Mutating an antibody against Arabidopsis DABB1

An arginine, with its long stem and positively charged tip, stands out on a helical surface of the stress-response A/B barrel domain of Arabidopsis thaliana DABB1. The binder facing it is an antibody Fv. All structures and binding effects described here are computed predictions, not laboratory measurements.

Target sequence: VEHVVLFKLNDDDVDSGKINSMVNGINELVNLDQVLHLYCGSIHRLITTTASDFTHVLHSRYRSKEDLNAYAIHPDHVRVVKESESIREDIMAVDW

Starting antibody: VH: QITLKESGPTLVKPTQTLTLTCTFSGFSLTTSFIGVSWIRQPPGKALEWLASIYWNDAKVYNPSLKSRLTVTKDTSKNQVVLTMTNMDPVDTATYYCARVSYLELDYWGQGTLVTVSS VL: DIQMTQSPSSLSTSVGDRVTITCRASQDITKYVAWYQQKPGKAPKLLIYDADKLQSGVASRFSGSGSGTDFTFTISSLQPEDVATYFCQQTYPYPPTFGQGTKLEIK

This is the structural model for those sequences.
């Protein structure tokens, strides 16, 4: 199962330290047992028909939907999400 | 205003199956990182976590009770249902449902006392 | 499973006193601790999460501290409405487990 998340982040953060902390925290989740592959980084190019300012992307891979769901509620993942909440304006997530 | 309320029988006989319903308002189980947990408290004893169900339908169970527990949700009715098989007098407790937000149980129902006796 | 050992089991103090309650985890749980207040006949109420963070709408006289295995919950100046039983909870790893509680009374 492939999991992709697009992040729209708060532009008011002139110090990129919070964004870097989120990206680094997400990339550390590659070490979880459920995760086959995981990478978070800046979006090179976004093509959309709406006025959307998504700047970052997570791509990750799991053996099954059950493993993706277990990853989603894993406390290390939940902590990263909670700690980065203040800079997230919106997300878009797809699985296939 | 976030509220949760437990409903179901208050008296069950040994070996019967207990079914409890948590009806909640003020939040939705479609919101990411939101779930509902079931916790019980035997009279005069510590709280014991039973099971949780999350927005993505992930379910986790207390390993010591897993063979007896089933948790399901009906997102359109704002309900979560706990089923516990083979009830015994030691299962007499107040049963709570609570909202889990990330890792914390931030809103609790009032609880329902379930007595297991002949 | 992680065992949370809470101390003391009961406590009787005067209004205005500083109250301290401790929990010890059977293994290192970093800061994955929550504290709850349960008044007689009422559901538990979350006070402290992540060992030292105050839940929204909770009075500032409540606080928490600790990391690793040893955790402390403090009421800086006891008020009459603080008569309750207090529980710690380990929130990670699964299964989450609770301390046995501390019954707090006023002399």
């Amino acid at each position: 199962v492939e999991h992709v998340v697009l992040f729209k982040l708060n532009d008011d953060d002139v110090d990129s330290g919070k964004i870097n902390s989120m990206v680094n925290g997400i990339n550390e989740l590659v070490n979880l047992d459920q995760v086959l592959h995981l990478y978070c980084g800046s979006i090179h190019r976004l093509i959309t028909t709406t006025a959307s300012d998504f700047t970052h992307v997570l791509h990750s891979r799991y053996r099954s939907k059950e493993d993706l769901n277990a990853y989603a509620i894993h406390p290390d993942h939940v902590r990263v999400v909670k700690e980065s909440e203040s800079i997230r304006e919106d997300i878009m997530a797809v699985d296939w | 205003q976030i509220t949760l309320k437990e409903s179901g029988p208050t008296l069950v006989k040994p070996t019967q199956t207990l079914t409890l319903t948590c009806t909640f308002s003020g939040f939705s189980l479609t919101t990411s990182f939101i779930g509902v947990s079931w916790i019980r408290q035997p009279p005069g004893k510590a709280l014991e976590w039973l099971a949780s169900i999350y927005w993505n339908d992930a379910k986790v169970y207390n390993p010591s009770l897993k063979s007896r527990l089933t948790v399901t949700k009906d997102t359109s009715k704002n309900q979560v249902v706990l089923t516990m098989t083979n009830m015994d007098p030691v299962d007499t407790a107040t049963y709570y449902c609570a909202r889990v937000s990330y890792l914390e149980l931030d809103y609790w129902g009032q609880g329902t006392l379930v007595t297991v006796s002949s | 499973d992680i065992q949370m050992t809470q101390s003391p089991s009961s406590l009787s103090t005067s209004v205005g006193d500083r109250v301290t309650i401790t929990c010890r985890a059977s293994q290192d749980i970093t800061k994955y601790v929550a504290w709850y207040q349960q008044k007689p006949g009422k559901a538990p109420k979350l006070l402290i999460y992540d060992a030292d963070k105050l839940q929204s709408g909770v009075a500032s006289r409540f606080s928490g501290s600790g990391s690793g295995t040893d955790f402390t919950f403090t009421i800086s100046s006891l008020q009459p409405e603080d008569v309750a039983t207090y529980f710690c909870q380990q929130t990670y790893p699964y299964p989450p487990t609770f301390g046995q509680g501390t019954k707090l009374e006023i002399k």

Antibody residues carry HC for the heavy chain or LC for the light chain, and all others belong to the target. Numbering is sequential along each chain. At the start, the arginine, Arg79, meets CDR-L1, while CDR-H2 covers Asn69 and Ile73 and CDR-H3 reaches from Pro75 to Lys82.

1. Judge the HC Tyr54His variant: does binding to the target drop? No, it is predicted to climb, and this variant becomes the running best. In CDR-H2, both the old tyrosine and the new histidine rest against target Ile73. The smaller ring may fit more comfortably, but the unchanged contact does not explain the gain.

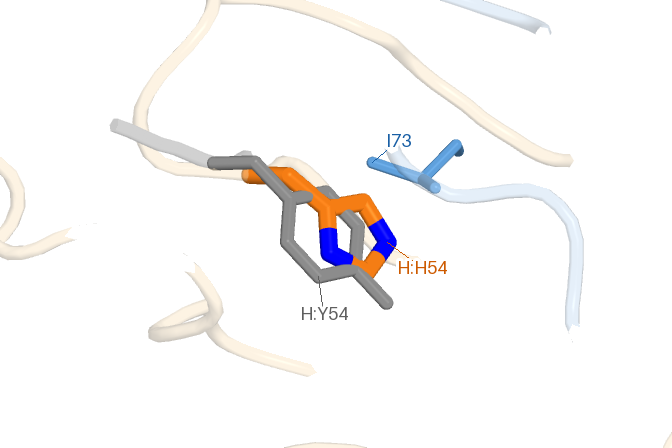
HC Tyr54His beside target Ile73, with the old side chain gray, the new one orange and the target blue. Dashes in these pictures mark polar contacts in a single prediction; some don't hold up in repeat predictions, and the text doesn't count them.

2. Does the variant with HC Asn56Thr and HC Ala58His bind more tightly than the running best? No, predicted binding is far weaker, and both mutations are dropped. In CDR-H2, HC Asn56 forms backbone-involving hydrogen bonds with target Asn69, while HC Ala58 nestles against Asn69 and Ile73. The variant cannot be placed reliably. Lost hydrogen bonds or crowding by histidine could be responsible.

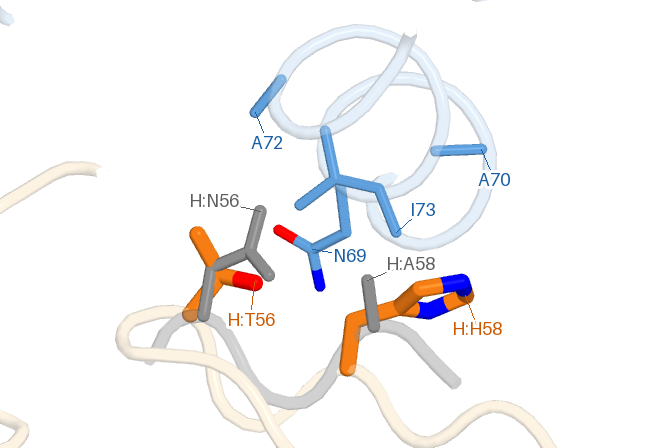
HC Asn56Thr and HC Ala58His with target Asn69, Ala70, Ala72 and Ile73.

3. Do HC Asn56Leu and HC Leu103Tyr compromise binding? Yes, modelled binding suffers, so neither is kept. Leucine touches Asn69 and Ile73 but gives up the asparagine's hydrogen bonds. In CDR-H3, tyrosine keeps the Val78 contact, reaches Arg79 and trades packing on Pro75 for a hydrogen bond to its backbone. HC His54 also leaves Ile73, suggesting that a loosened CDR-H2 outweighs the new contacts.

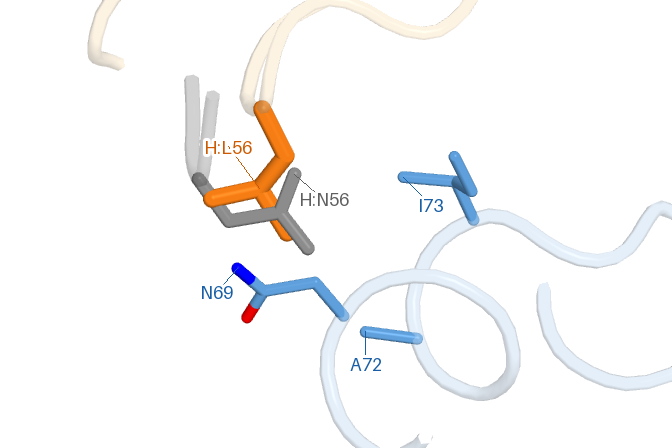
HC Asn56Leu with target Asn69, Ala72 and Ile73.

4. True or false: with HC Phe33Met, HC Ser101Asp and LC Lys53Thr, the antibody no longer binds as well as the running best? False; it is expected to bind about as well, and the running best stays. In CDR-H1, methionine keeps phenylalanine's hydrophobic contacts with Val78 and Val81 but misses His77. The other positions, in CDR-H3 and CDR-L2, make no lasting target contact before or after.

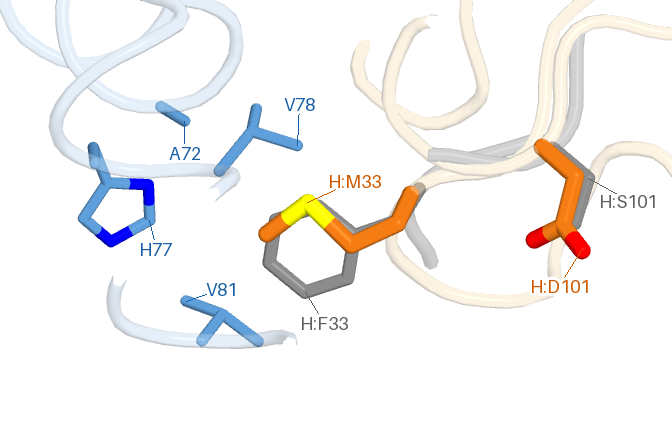
HC Phe33Met and HC Ser101Asp with target His77, Val78 and Val81.

5. Would the variant with HC Trp55Val and LC Asp50Glu be preferred for engaging the target? No, the running best is predicted to bind far better and is retained. HC Trp55 in CDR-H2 lies across Ala72 and Ile73, whereas LC Asp50 in CDR-L2 has no consistent partner. The variant has no dependable binding position. Losing the broad tryptophan ring is a plausible cause, though the mutations are not separated.

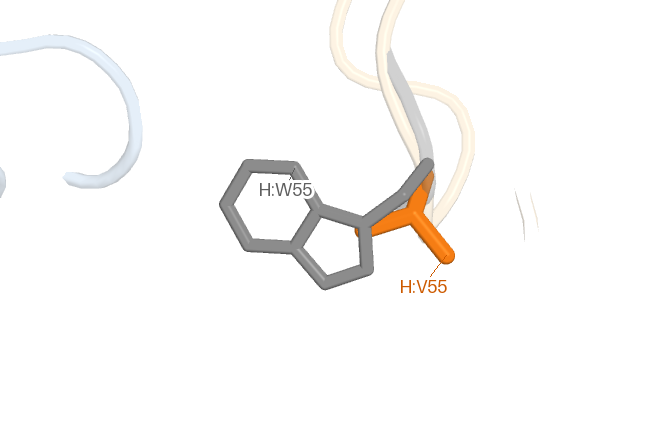
HC Trp55Val, with the old binder laid onto the new pose and no target residue within drawing range.

6. If we swap in HC Val60Met, HC Tyr102Arg and LC Tyr32Glu, does the antibody hold on any differently? Yes, its computed hold weakens, and the mutations are discarded. Methionine in CDR-H2 firms up a marginal contact with Ile73, and glutamate replaces tyrosine's packing against Arg79 with a salt bridge. The new CDR-H3 arginine still touches Val78 and Lys82 but brings positive charge near Arg79. Repulsion may contribute, as may HC Phe33 and HC Leu103 slipping off Val78.

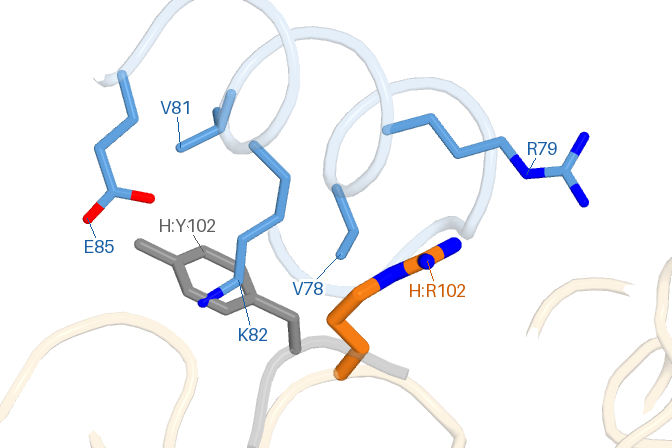
HC Tyr102Arg with target Val78, Arg79, Val81, Lys82 and Glu85.

7. Judge the variant with HC Asn56Thr, LC Tyr32Lys and LC Asp50Glu: does binding drop? Yes, it drops sharply in the prediction, so none is carried forward. No trustworthy complex emerges, but the old contacts suggest that threonine disrupts hydrogen bonding with Asn69 and that lysine is repelled by Arg79. The glutamate's share is unknown.

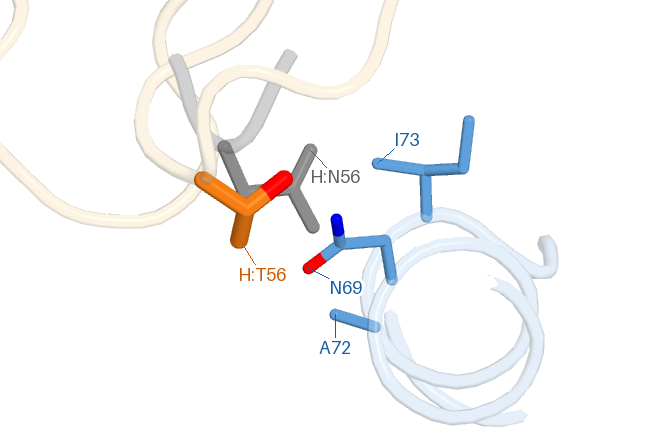
HC Asn56Thr with target Asn69, Ala72 and Ile73.

8. Does the variant with HC Leu103Val and LC Tyr92Met bind more tightly than the running best? Yes, predicted binding is tighter, and it takes over as the running best. Valine preserves leucine's contacts with Pro75 and Val78. In CDR-L3, tyrosine's packing against His74 and Pro75 gives way to a methionine that only grazes Pro75 and Arg79. The benefit may lie with its neighbours: LC Thr91 now hydrogen-bonds with Arg79, and LC Tyr94 meets Ile73.

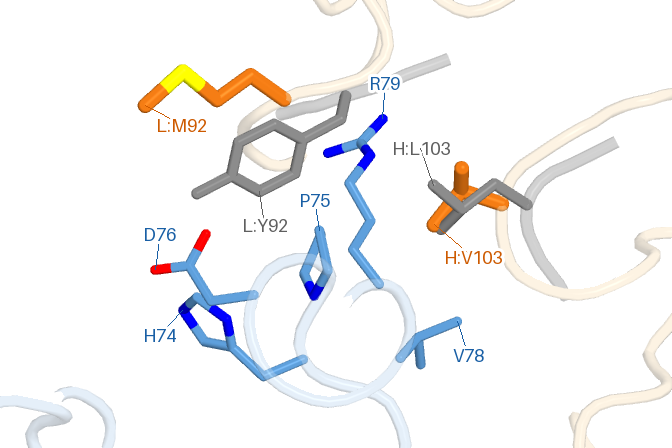
HC Leu103Val and LC Tyr92Met with target His74, Pro75, Val78 and Arg79.

9. Does LC Tyr32Asp compromise binding? Yes, computed binding is weaker, and the tyrosine stays. Aspartate forms a salt bridge with Arg79 in place of the ring's packing. Elsewhere, LC Asp50 pairs with Lys82, while HC Tyr102 shifts off Lys82 and loses its hydrogen bond to Glu85. This lone mutation suggests that a ring against the arginine is worth more than an opposite charge, perhaps because water competes for exposed charges.

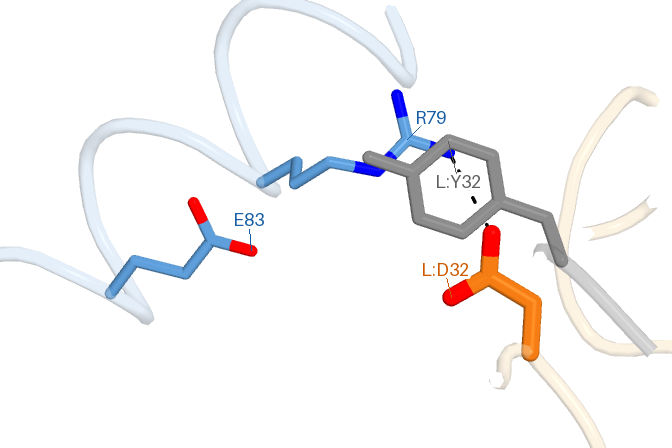
LC Tyr32Asp with target Arg79 and Glu83.

10. True or false: with HC Phe33Tyr and LC Asp50Gln, the antibody no longer binds as well as the running best? True, it is predicted to bind less well, and both are set aside. Tyrosine covers His77, Val78 and Val81 as phenylalanine does, and glutamine exchanges a faint contact with Arg79 for one with Lys82. HC Tyr102 loses its bond to Glu85, though the light chain gains hydrogen bonds. A hydroxyl on a hydrophobic patch, or less negative charge near basic residues, could explain the decline.

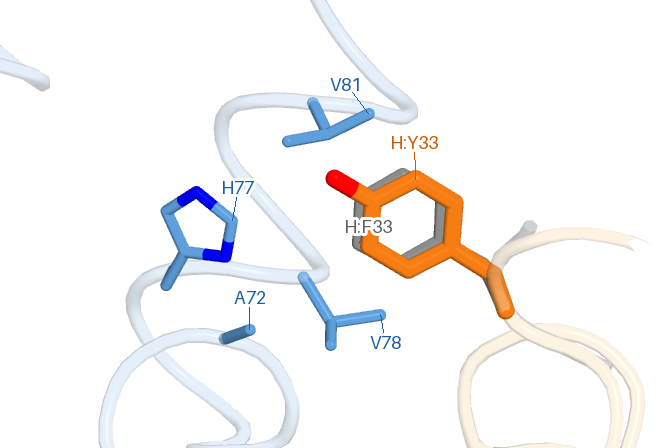
HC Phe33Tyr with target Ala72, His77, Val78 and Val81.

11. Would the variant with HC Asn56Gln and LC Tyr32Lys be preferred for engaging the target? No, the running best has far stronger modelled binding and remains in place. The variant's placement is too uncertain to read contacts from. Glutamine keeps the amide but may overshoot Asn69, while lysine again puts positive charge where a ring lay against Arg79.

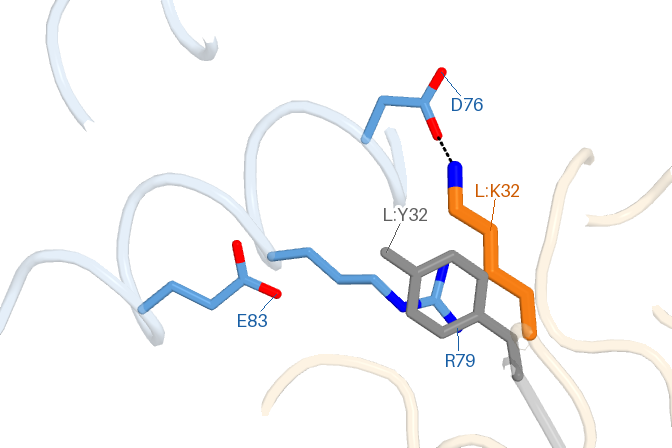
LC Tyr32Lys with target Asp76, Arg79 and Glu83.

12. If we swap in HC Ser101Asp, HC Val103Leu and LC Pro93Val, does the antibody hold on any differently? Yes, it is predicted to hold on better, and all three enter the running best. The restored leucine reaches Arg79 as well as Pro75 and Val78. Valine in CDR-L3 brushes Pro75 where proline had no regular contact, and aspartate, like serine, has no steady partner. Hydrogen bonds shift too: LC Tyr32 gains one to Glu83 and the LC Met92 backbone one to Arg79, while LC Thr91 loses one. No single mutation can take the credit.

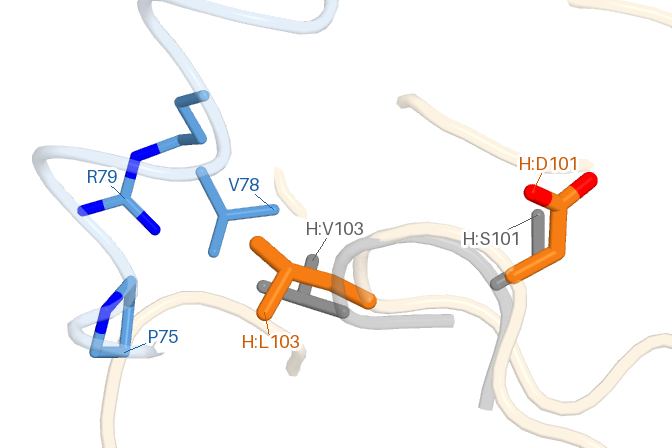
HC Val103Leu and HC Ser101Asp with target Pro75, Val78 and Arg79.

13. Judge the variant with HC Ala58Leu and LC Tyr94Met: does binding drop? Yes, predicted binding falls steeply, and neither is kept. Leucine adds Ala70 to alanine's contacts with Asn69 and Ile73. In CDR-L3, methionine loses both tyrosine's hydrogen bond to the Ile73 backbone and its packing against Pro75. That loss may be the cause, but extra bulk in CDR-H2 could also strain the fit.

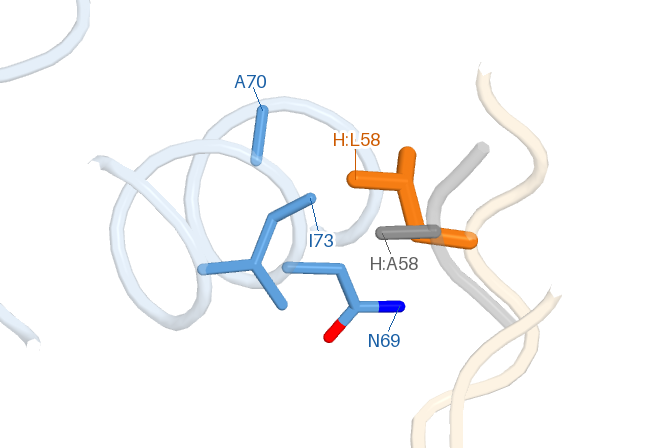
HC Ala58Leu with target Asn69, Ala70 and Ile73.

14. Does the variant with HC Phe33Met and LC Met92Tyr bind more tightly than the running best? No, computed binding is essentially unchanged, so the running best stands. The heavy-chain methionine again keeps Val78 and Val81 without His77. Tyrosine retains the backbone hydrogen bond to Arg79 and adds packing there. A bond made through the backbone may explain why either side chain serves.

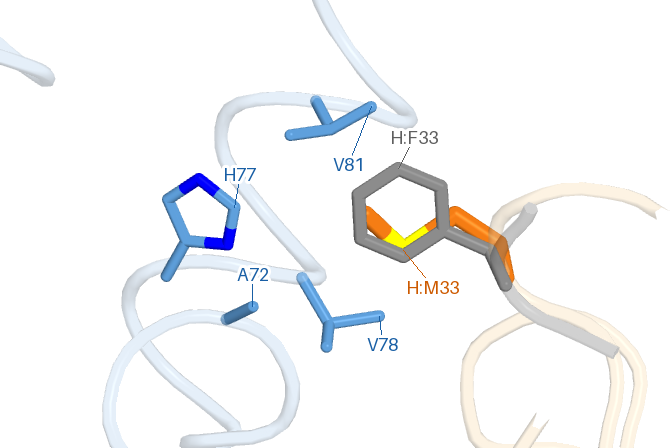
HC Phe33Met with target Ala72, His77, Val78 and Val81.

15. Do HC Phe33Met and LC Lys53Thr compromise binding? No, predicted binding is about the same, and the mutations are not adopted. Neither lysine nor threonine engages the target steadily, and methionine once more covers only Val78 and Val81. The His77 contact therefore appears dispensable.

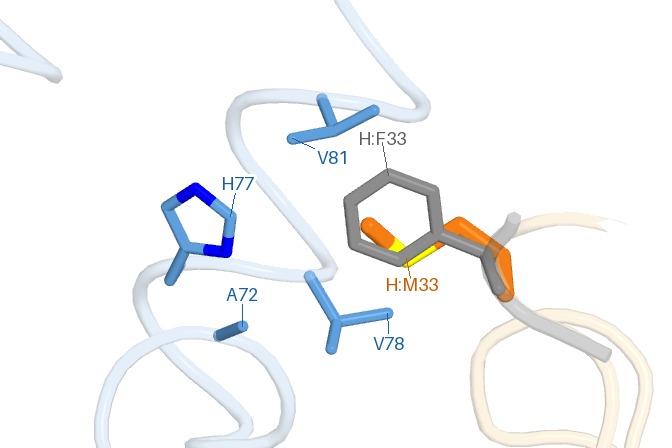
HC Phe33Met beside target Ala72, His77, Val78 and Val81.

The best design overall comes from round 12 and is predicted to bind far better than the start, with a confidently modelled interface. It carries HC Tyr54His, HC Ser101Asp, LC Tyr92Met and LC Pro93Val.

Final antibody: VH: QITLKESGPTLVKPTQTLTLTCTFSGFSLTTSFIGVSWIRQPPGKALEWLASIHWNDAKVYNPSLKSRLTVTKDTSKNQVVLTMTNMDPVDTATYYCARVDYLELDYWGQGTLVTVSS VL: DIQMTQSPSSLSTSVGDRVTITCRASQDITKYVAWYQQKPGKAPKLLIYDADKLQSGVASRFSGSGSGTDFTFTISSLQPEDVATYFCQQTMVYPPTFGQGTKLEIK

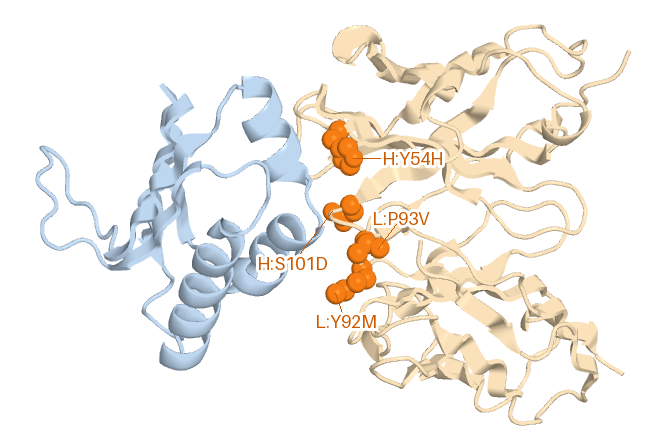
The whole final complex, with the target pale blue, the binder pale orange and side chains that differ from the start as orange spheres.

Around target Asn69 and Ile73, the predictions favor a closely fitted CDR-H2: histidine at HC 54, a broad ring at HC 55, a hydrogen-bonding asparagine at HC 56 and a small residue at HC 58. Over Pro75, Val78 and Val81 they favor hydrophobic side chains, namely phenylalanine or methionine at HC 33 and leucine or valine at HC 103, with LC Tyr94 linking Pro75 to the Ile73 backbone. At the charged end, they favor LC Tyr32 and HC Tyr102, which lie against Arg79 and Lys82 and hydrogen-bond to Glu83 and Glu85. HC Glu104 and LC Asp50 supply negative charge for Lys82, and the backbone at LC 91 and 92 holds Arg79.

The predictions disfavor trading interface rings for charges, most clearly at LC 32, even when a salt bridge results. They also weigh against replacing HC Asn56, HC Trp55 or LC Tyr94, enlarging HC Ala58 and adding a hydroxyl to HC Phe33, although those cautions rest on mutations made in combination.